User: The target is a bacterial DUF3574 domain-containing protein.

Target sequence: MAYDHRWRTIWLIALAWGLASTAQVGAVTVPAAPASSDAAHPQATRNWVESRLYFGLGRLESSGLAARERQWQEFLDHVVTPRFPAGLSVQDVYGQWQGPEQPRPIRLRSKVLIIDYPDTPANRGRIEQIRLLWKAKTGDRSVLRVTVPADVSF

Starting minibinder: GKKEKARRLRAKIDELADVFFENANGLEYEIELFIMLAKLAIDIVLKGGSREEVERVIRAIKTMETPSPNIKKLDKKILEILEELLA

Predicted structure:
């Protein structure tokens, strides 16, 4: 059977950089930083980032929007959550723009996926996997990503 | 040229998919994700996309988890095909 809810999220706890040495006491750093009281929500979050990913679902008035909303929910459940099970937020937004040859503005439904996570190559890779898997599934040209340093606290 | 090679390599990916899905042993989900990304790389070439776009897909494939020897084998075969795509 598929391995599903034993993801590596238990390993969200940053490695406690523990120095077991108490010899040579002087002005030394205390022993290893305490582990988080909640592995998914560690007490200390060093070197975290927030990524915002923008997914287009099409025109707001489109008859196909409901199918794209279901496709989005399935994508969240099967691609995104397994990569970031500790938590994510989704905003429903719409954008509006008018090209020079358009008689009226076009309104587009979008989803903004917001994830805060330790900035590691593995997690950055998971973000890129999410972006590319959406493109593979839907044919969309791009998934805008904005990533900034984040002071995260639980 | 490049598009003819891409079509031939897409057929190889389809054949690879058939083999691995037949013996998936509960890993159908993982196989599907690898195949989807491999086909995305091929489709970029077929639509006249850049080498850089293909290389981004290859890098993403390299970061994916390979939870079993069977998935590690699939990963290796896909990367070999995609190296030929870029050759």
């Amino acid at each position: 059977m598929a391995y599903d809810h034993r993801w590596r999220t238990i390993w969200l706890i940053a490695l406690a950089w523990g120095l077991a040495s108490t010899a040579q006491v002087g002005a030394v750093t205390v022993p290893a930083a305490p582990a988080s009281s909640d592995a998914a929500h560690p007490q200390a979050t060093r070197n975290w980032v927030e990524s915002r990913l923008y997914f287009g679902l099409g025109r707001l008035e489109s008859s196909g929007l409901a199918a794209r909303e279901r496709q989005w929910q399935e994508f969240l459940d099967h691609v995104v959550t397994p990569r970031f099970p500790a938590g994510l937020s989704v905003q429903d937004v719409y954008g509006q723009w008018q090209g020079p040859e358009q008689p009226r503005p076009i309104r587009l439904r979008s989803k903004v996926l917001i994830i805060d996570y330790p900035d590691t190559p593995a997690n950055r890779g998971r973000i890129e996997q999410i972006r590319l898997l959406w493109k593979a599934k839907t044919g969309d040209r791009s998934v805008l990503r904005v990533t900034v340093p984040a002071d995260v606290s639980f | 040229g490049k598009k003819e090679k891409a079509r031939r390599l897409r057929a190889k990916i389809d054949e690879l998919a058939d083999v691995f899905f037949e013996n998936a042993n509960g890993l159908e989900y993982e196989i599907e994700l690898f195949i989807m990304l491999a086909k995305l790389a091929i489709d970029i070439v077929l639509k006249g996309g850049s080498r850089e776009e293909v290389e981004r897909v290859i890098r993403a494939i390299k970061t994916m988890e390979t939870p079993s020897p069977n998935i590690k084998k699939l990963d290796k075969k896909i990367l070999e095909i995609l190296e030929e795509l870029l050759a």

All structures and binding outcomes discussed here are computed predictions, not assay results.

The first step is M36L+D43N, in binder helix 2. Met36 rests against target Leu133, Ala136 and Lys137, while Asp43 has no lasting target contact. Does the pair strengthen or weaken the complex?

Advisor: It is predicted to strengthen it, and this design becomes the incumbent. Leu36 keeps target Ala136 and Lys137 but leaves Leu133, Asn43 stays out of contact, and binder Glu32 gains a salt bridge to Lys137. The shorter leucine may let that bridge form, though neither mutation is tested alone.

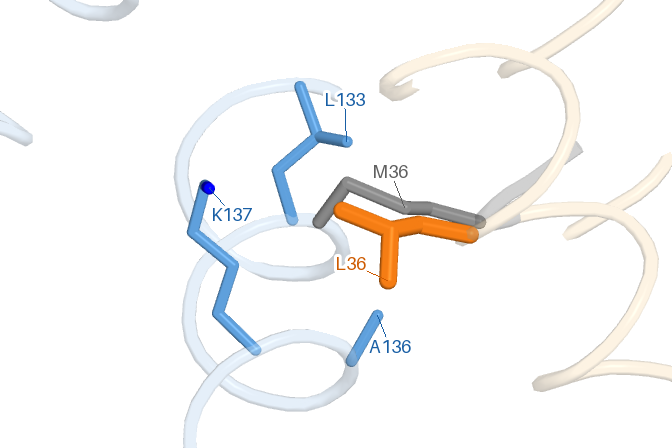
M36L beside target Leu133, Ala136 and Lys137, with the old side chain gray, the new one orange and target residues blue. In every panel, a dashed line is a polar contact in that particular model; the discussion ignores those that don't recur across predictions.

User: Binder Leu40, also in helix 2, lies against target Leu132 and Ala136. Characterise the effect of L40R on binding.

Advisor: Unfavourable: predicted binding suffers greatly. No reliable bound arrangement emerges, probably because a long, charged arginine is costly to bury against two nonpolar side chains.

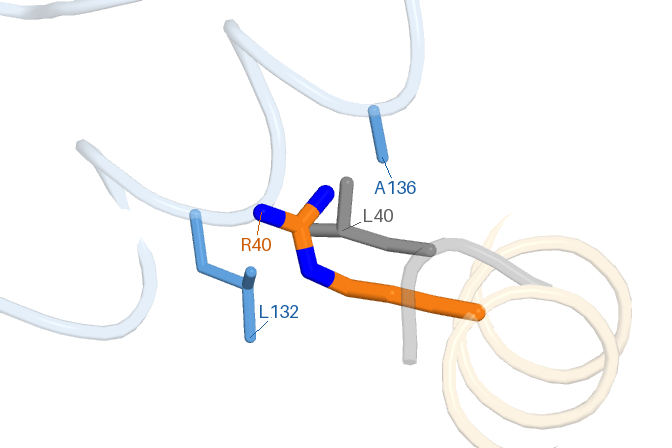
L40R with target Leu132 and Ala136.

User: Binder Val57 in helix 3 contacts target Leu132, and Met64 in the following loop contacts target Gln129. Does V57Q+M64W leave binding intact?

Advisor: No, it severely impairs modelled binding, and the binder's placement becomes uncertain. Glutamine may be too polar for a hydrophobic contact, or tryptophan too bulky for the loop; their effects cannot be separated.

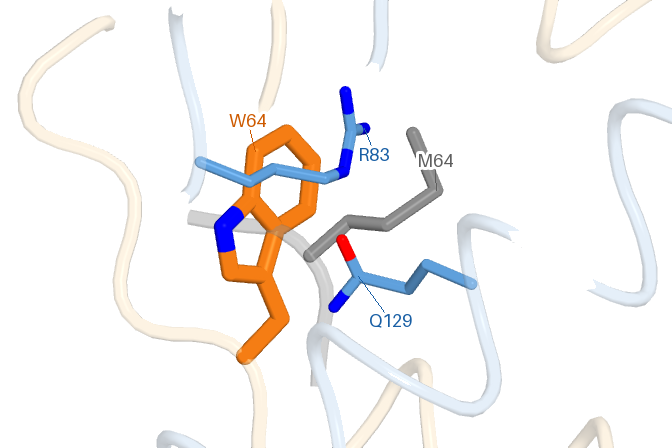
M64W laid onto the earlier pose, with target Arg83 and Gln129.

User: Binder Glu32 pairs with target Lys137, and binder Leu36 touches that lysine and Ala136. Does E32D+L36A strengthen or weaken the complex?

Advisor: It weakens the predicted complex. Both shorter residues keep their partners, binder Tyr29 picks up target Glu74 and Lys137, and binder Leu33 also reaches Lys137. However, binder Glu65 loses its salt bridge to target Arg126. That loss and alanine's smaller hydrophobic surface may outweigh the additions.

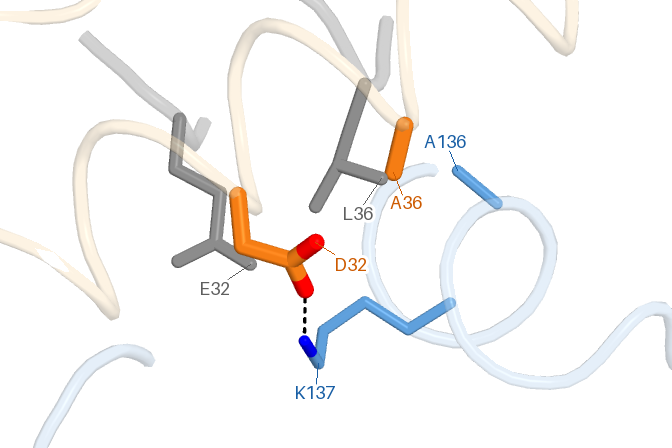
E32D+L36A with target Ala136 and Lys137.

User: Arg56, in binder helix 3, only grazes target Leu132. How would you characterise R56Q?

Advisor: Neutral: computed binding is about the same, so the incumbent keeps arginine. The binder shifts, and Gln56 likewise just brushes Leu132, suggesting that this side chain contributes little in this design.

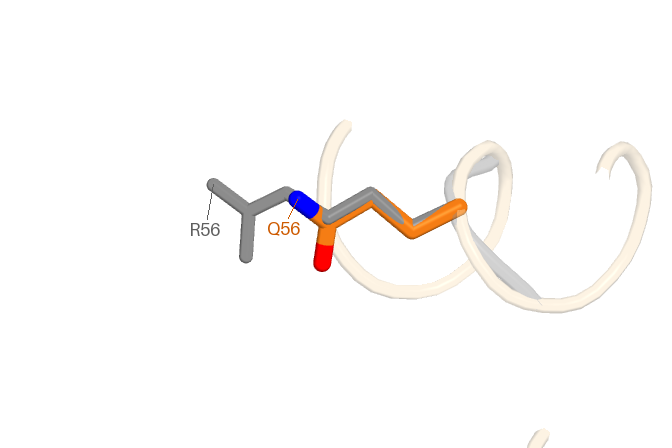
R56Q with the old binder laid onto the new pose and no target residue near enough to draw.

User: Does L40V leave binding intact, given binder Leu40's contacts with target Leu132 and Ala136?

Advisor: No, it is expected to impair binding badly, and no dependable pose results. Valine is hydrophobic but shorter, and it branches next to the backbone, which suits helices less well. Together with L40R, this suggests that the position needs both a nonpolar surface and leucine's reach.

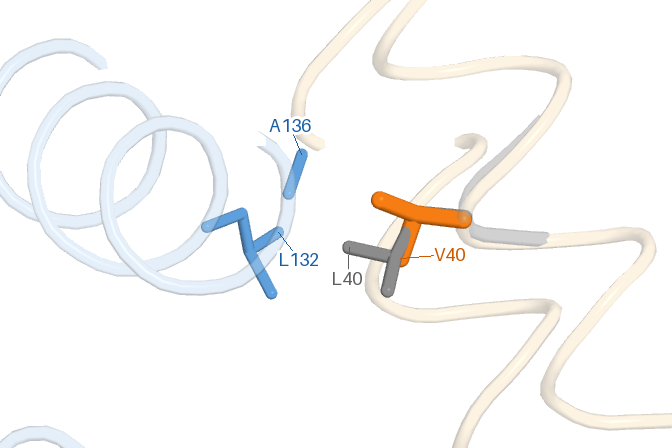
L40V superimposed on the earlier pose, with target Leu132 and Ala136.

User: In binder helix 2, Tyr29 leans on target His78 and hydrogen-bonds to its backbone, while Leu37 sits against target Leu132 and Leu133. Does Y29W+L37S strengthen or weaken the complex?

Advisor: It weakens it sharply in the prediction, leaving the contacts unresolved. Small, polar serine probably leaves the two target leucines poorly covered, while tryptophan adds bulk and lacks tyrosine's hydroxyl. Either could be responsible.

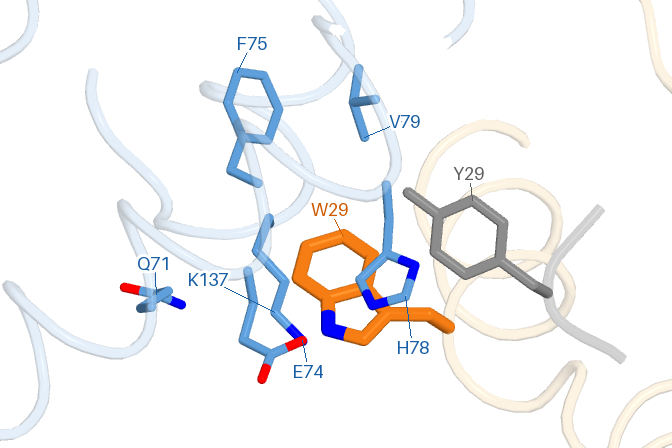
Y29W with target Gln71, Glu74, Phe75, His78, Val79 and Lys137.

User: Leu33, in binder helix 2, touches target Leu133. Characterise the effect of L33P.

Advisor: Favourable: predicted binding improves, and Pro33 joins the incumbent. It still touches target Leu133, but the binder repositions, and its Leu36 trades target Ala136 for Leu133. Proline usually disturbs helices because it lacks a backbone NH. Here its compact ring or a local bend may allow better seating, though the contacts alone do not explain the gain.

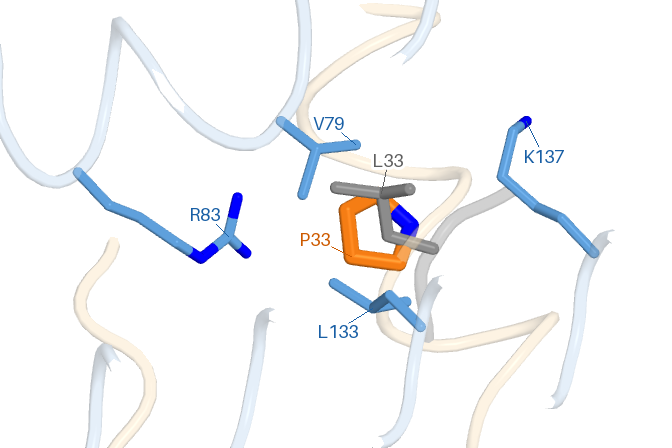
L33P with target Val79, Arg83, Leu133 and Lys137.

User: Binder loop residue Thr66 has no persistent contact with the target. Does T66R leave binding intact?

Advisor: Yes, modelled binding is essentially untouched, and the incumbent stands. The pose moves, but Arg66 finds no steady partner either, which is probably why the added charge matters little.

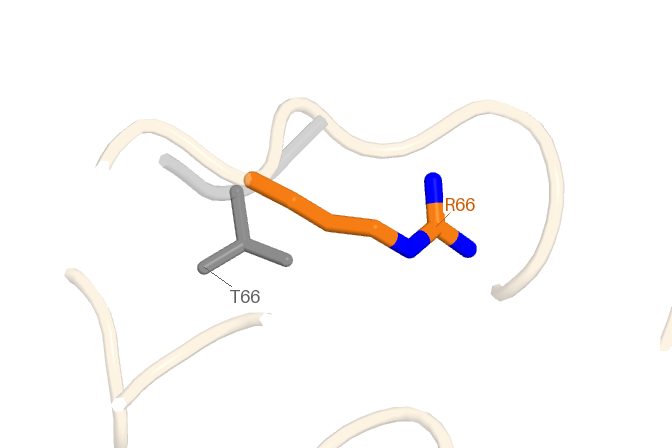
T66R, with no target residue close enough to show.

User: Ala60 in binder helix 3 lightly brushes target Gln129 and Leu132, and binder loop residue Glu65 forms a salt bridge with target Arg126. Does A60W+E65K strengthen or weaken the complex?

Advisor: It greatly weakens the computed complex, with no trustworthy placement. Tryptophan may not fit where alanine approaches the target helix, and lysine would turn attraction to Arg126 into repulsion. This step cannot distinguish the two.

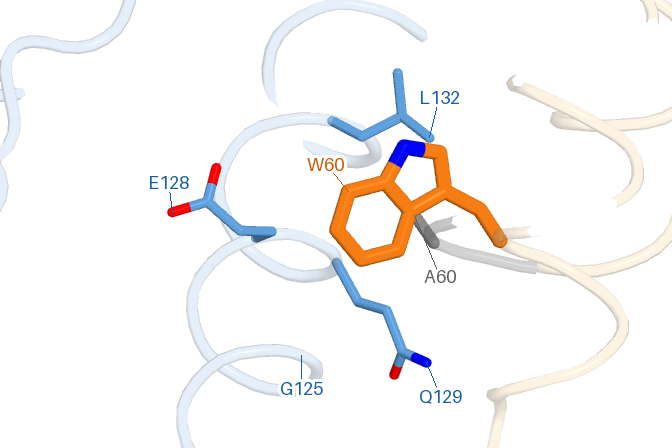
A60W with target Gly125, Glu128, Gln129 and Leu132.

User: What is the effect of L37V alone, at the binder leucine that meets target Leu132 and Leu133?

Advisor: Strongly unfavourable: predicted binding suffers, and the bound geometry is no longer clear. As at binder position 40, hydrophobicity alone seems insufficient, and valine probably cannot fill the space that leucine occupies.

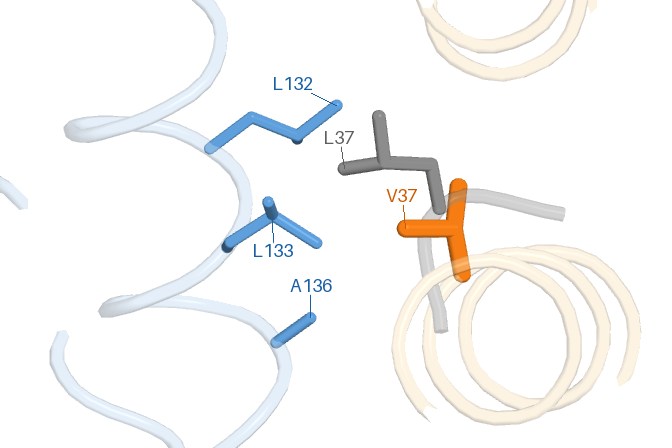
L37V with target Leu132, Leu133 and Ala136.

User: Binder Pro33 contacts target Leu133, and binder Glu65 pairs with target Arg126. Does P33V+E65W leave binding intact?

Advisor: No, expected binding is heavily impaired, and no convincing complex appears. Tryptophan removes the charge that attracts Arg126, and valine may undo the seating that proline allows. Both unsuccessful substitutions at position 65 remove its acid, but each comes with another mutation.

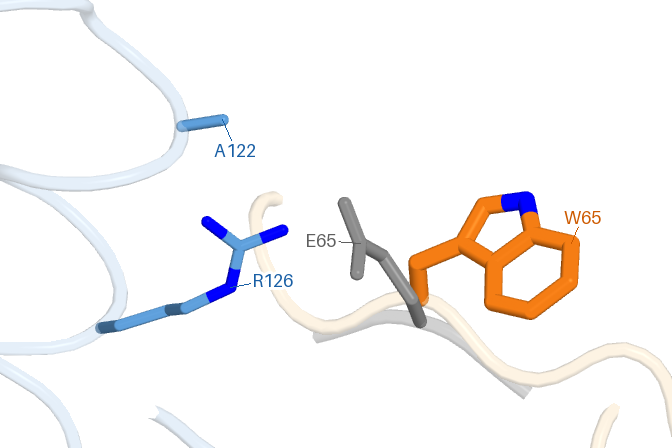
E65W laid onto the earlier pose, with target Ala122 and Arg126.

User: Binder Leu37 still meets target Leu132 and Leu133. Binder Arg56 now forms a salt bridge with target Glu128, close to the like charges of target Arg131 and Lys135. Does L37I+R56M strengthen or weaken the complex?

Advisor: It is predicted to weaken it drastically, and new contacts cannot be assigned. Isoleucine matches leucine's size but branches like valine, so shape may matter. Methionine also gives up the salt bridge, and the neutral R56Q step cannot rule out that cost, because it predates the bridge.

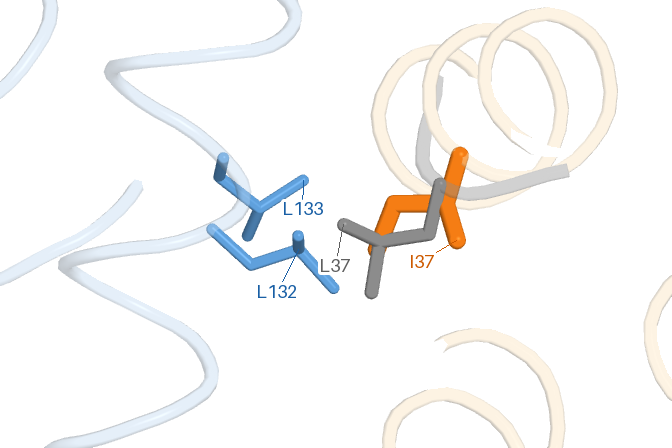
L37I with target Leu132 and Leu133.

User: Binder Leu36 lies against target Leu133 and Lys137, and binder Arg56 pairs with target Glu128. Characterise L36N+R56Y.

Advisor: Unfavourable: modelled binding suffers greatly. The binder shifts, its Asn36 only skims target Leu133 and Ala136, and its Thr63 loses target Gly125. Binder Tyr56 hydrogen-bonds to Glu128 and touches target Leu132, but apparently cannot compensate. Lost hydrophobic packing at position 36 is a plausible cause, consistent with the alanine result, though neither step isolates it.

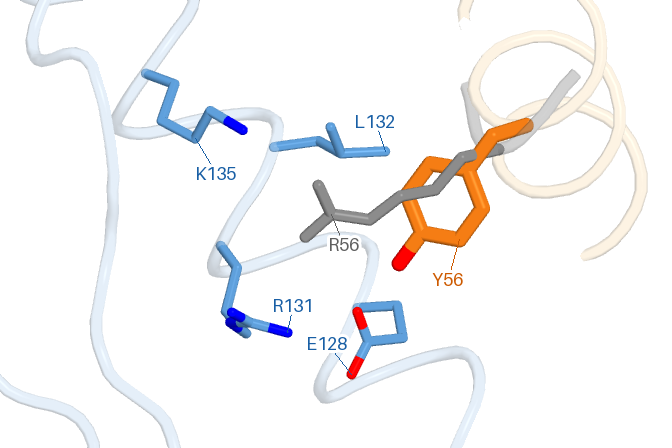
R56Y with target Glu128, Arg131, Leu132 and Lys135.

User: L37R+R56E changes the binder's contact with target Leu132 and Leu133, and its partner for target Glu128. Does it leave binding intact?

Advisor: No, computed binding is severely impaired, without a credible pose. Arg37 would press a charge onto nonpolar surface. Glu56 might attract target Arg131 and Lys135 but would repel Glu128. Every design replacing Leu37 fares much worse, so that mutation is a likely contributor.

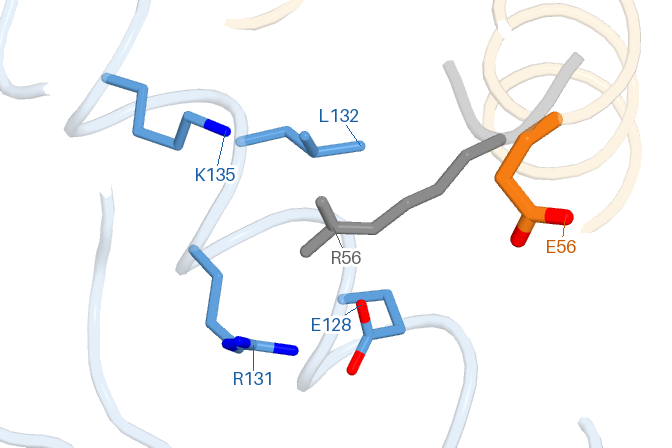
R56E superimposed on the earlier pose, with target Glu128, Arg131, Leu132 and Lys135.

User: Binder Pro33 rests on target Leu133, and binder Glu65 bridges to target Arg126. Does P33D+E65D strengthen or weaken the complex?

Advisor: It strengthens the predicted complex, and both mutations enter the incumbent. Asp33 keeps the Leu133 contact and adds a salt bridge to target Arg83, while Asp65 preserves the bridge to Arg126. The new charge pair beside the hydrophobic patch is a likely reason, although the shorter acid at position 65 may also help.

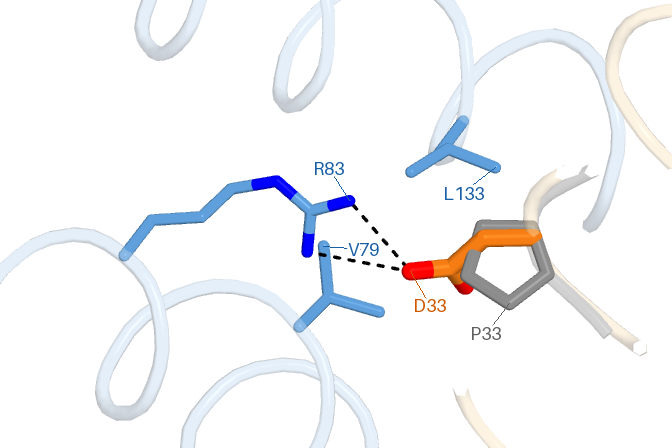
P33D with target Val79, Arg83 and Leu133.

User: Which design is best overall?

Advisor: The one carrying L33D+M36L+D43N+E65D relative to the start. It is predicted to bind far better than the starting design, with a confidently modelled interface.

Final sequence: GKKEKARRLRAKIDELADVFFENANGLEYEIEDFILLAKLAINIVLKGGSREEVERVIRAIKTMDTPSPNIKKLDKKILEILEELLA

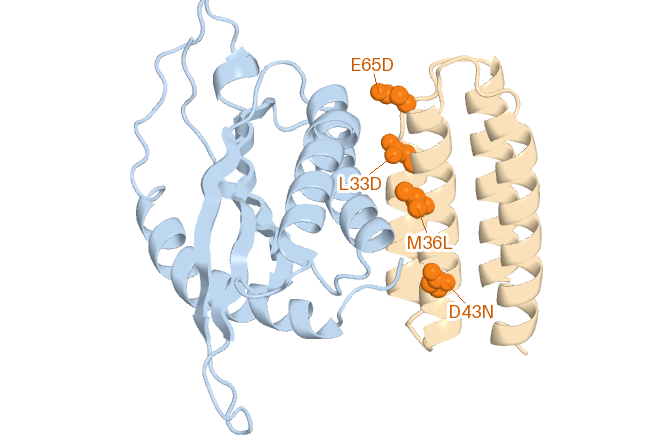
The final complex, with the target pale blue, the binder pale orange and side chains that differ from the start as orange spheres.

User: What does this target want from a binder?

Advisor: The predictions favour a closely fitted hydrophobic centre over target Leu132, Leu133 and Ala136. Binder Leu37 and Leu40 have the clearest support, since even valine alone at either position is very damaging. Leu36 and Val57 extend that surface, and appear best kept nonpolar, although their evidence comes from paired mutations.

Around this centre, the predictions favour complementary charges: binder Glu32 with target Lys137, binder Asp33 with target Arg83, an acid at binder position 65 with target Arg126 and, less certainly, binder Arg56 with target Glu128. Binder Tyr29 packs and hydrogen-bonds with target His78. Binder Thr63 touches target Gly125 and hydrogen-bonds to target Gln129, against which binder Met64 rests. Binder positions 43 and 66 make no steady contact.

The predictions argue against charged, polar or beta-branched residues at binder positions 37 and 40. More tentatively, they disfavour small or polar residues at 36, bulky aromatics at 60 and 64, and losing the negative charge at 65.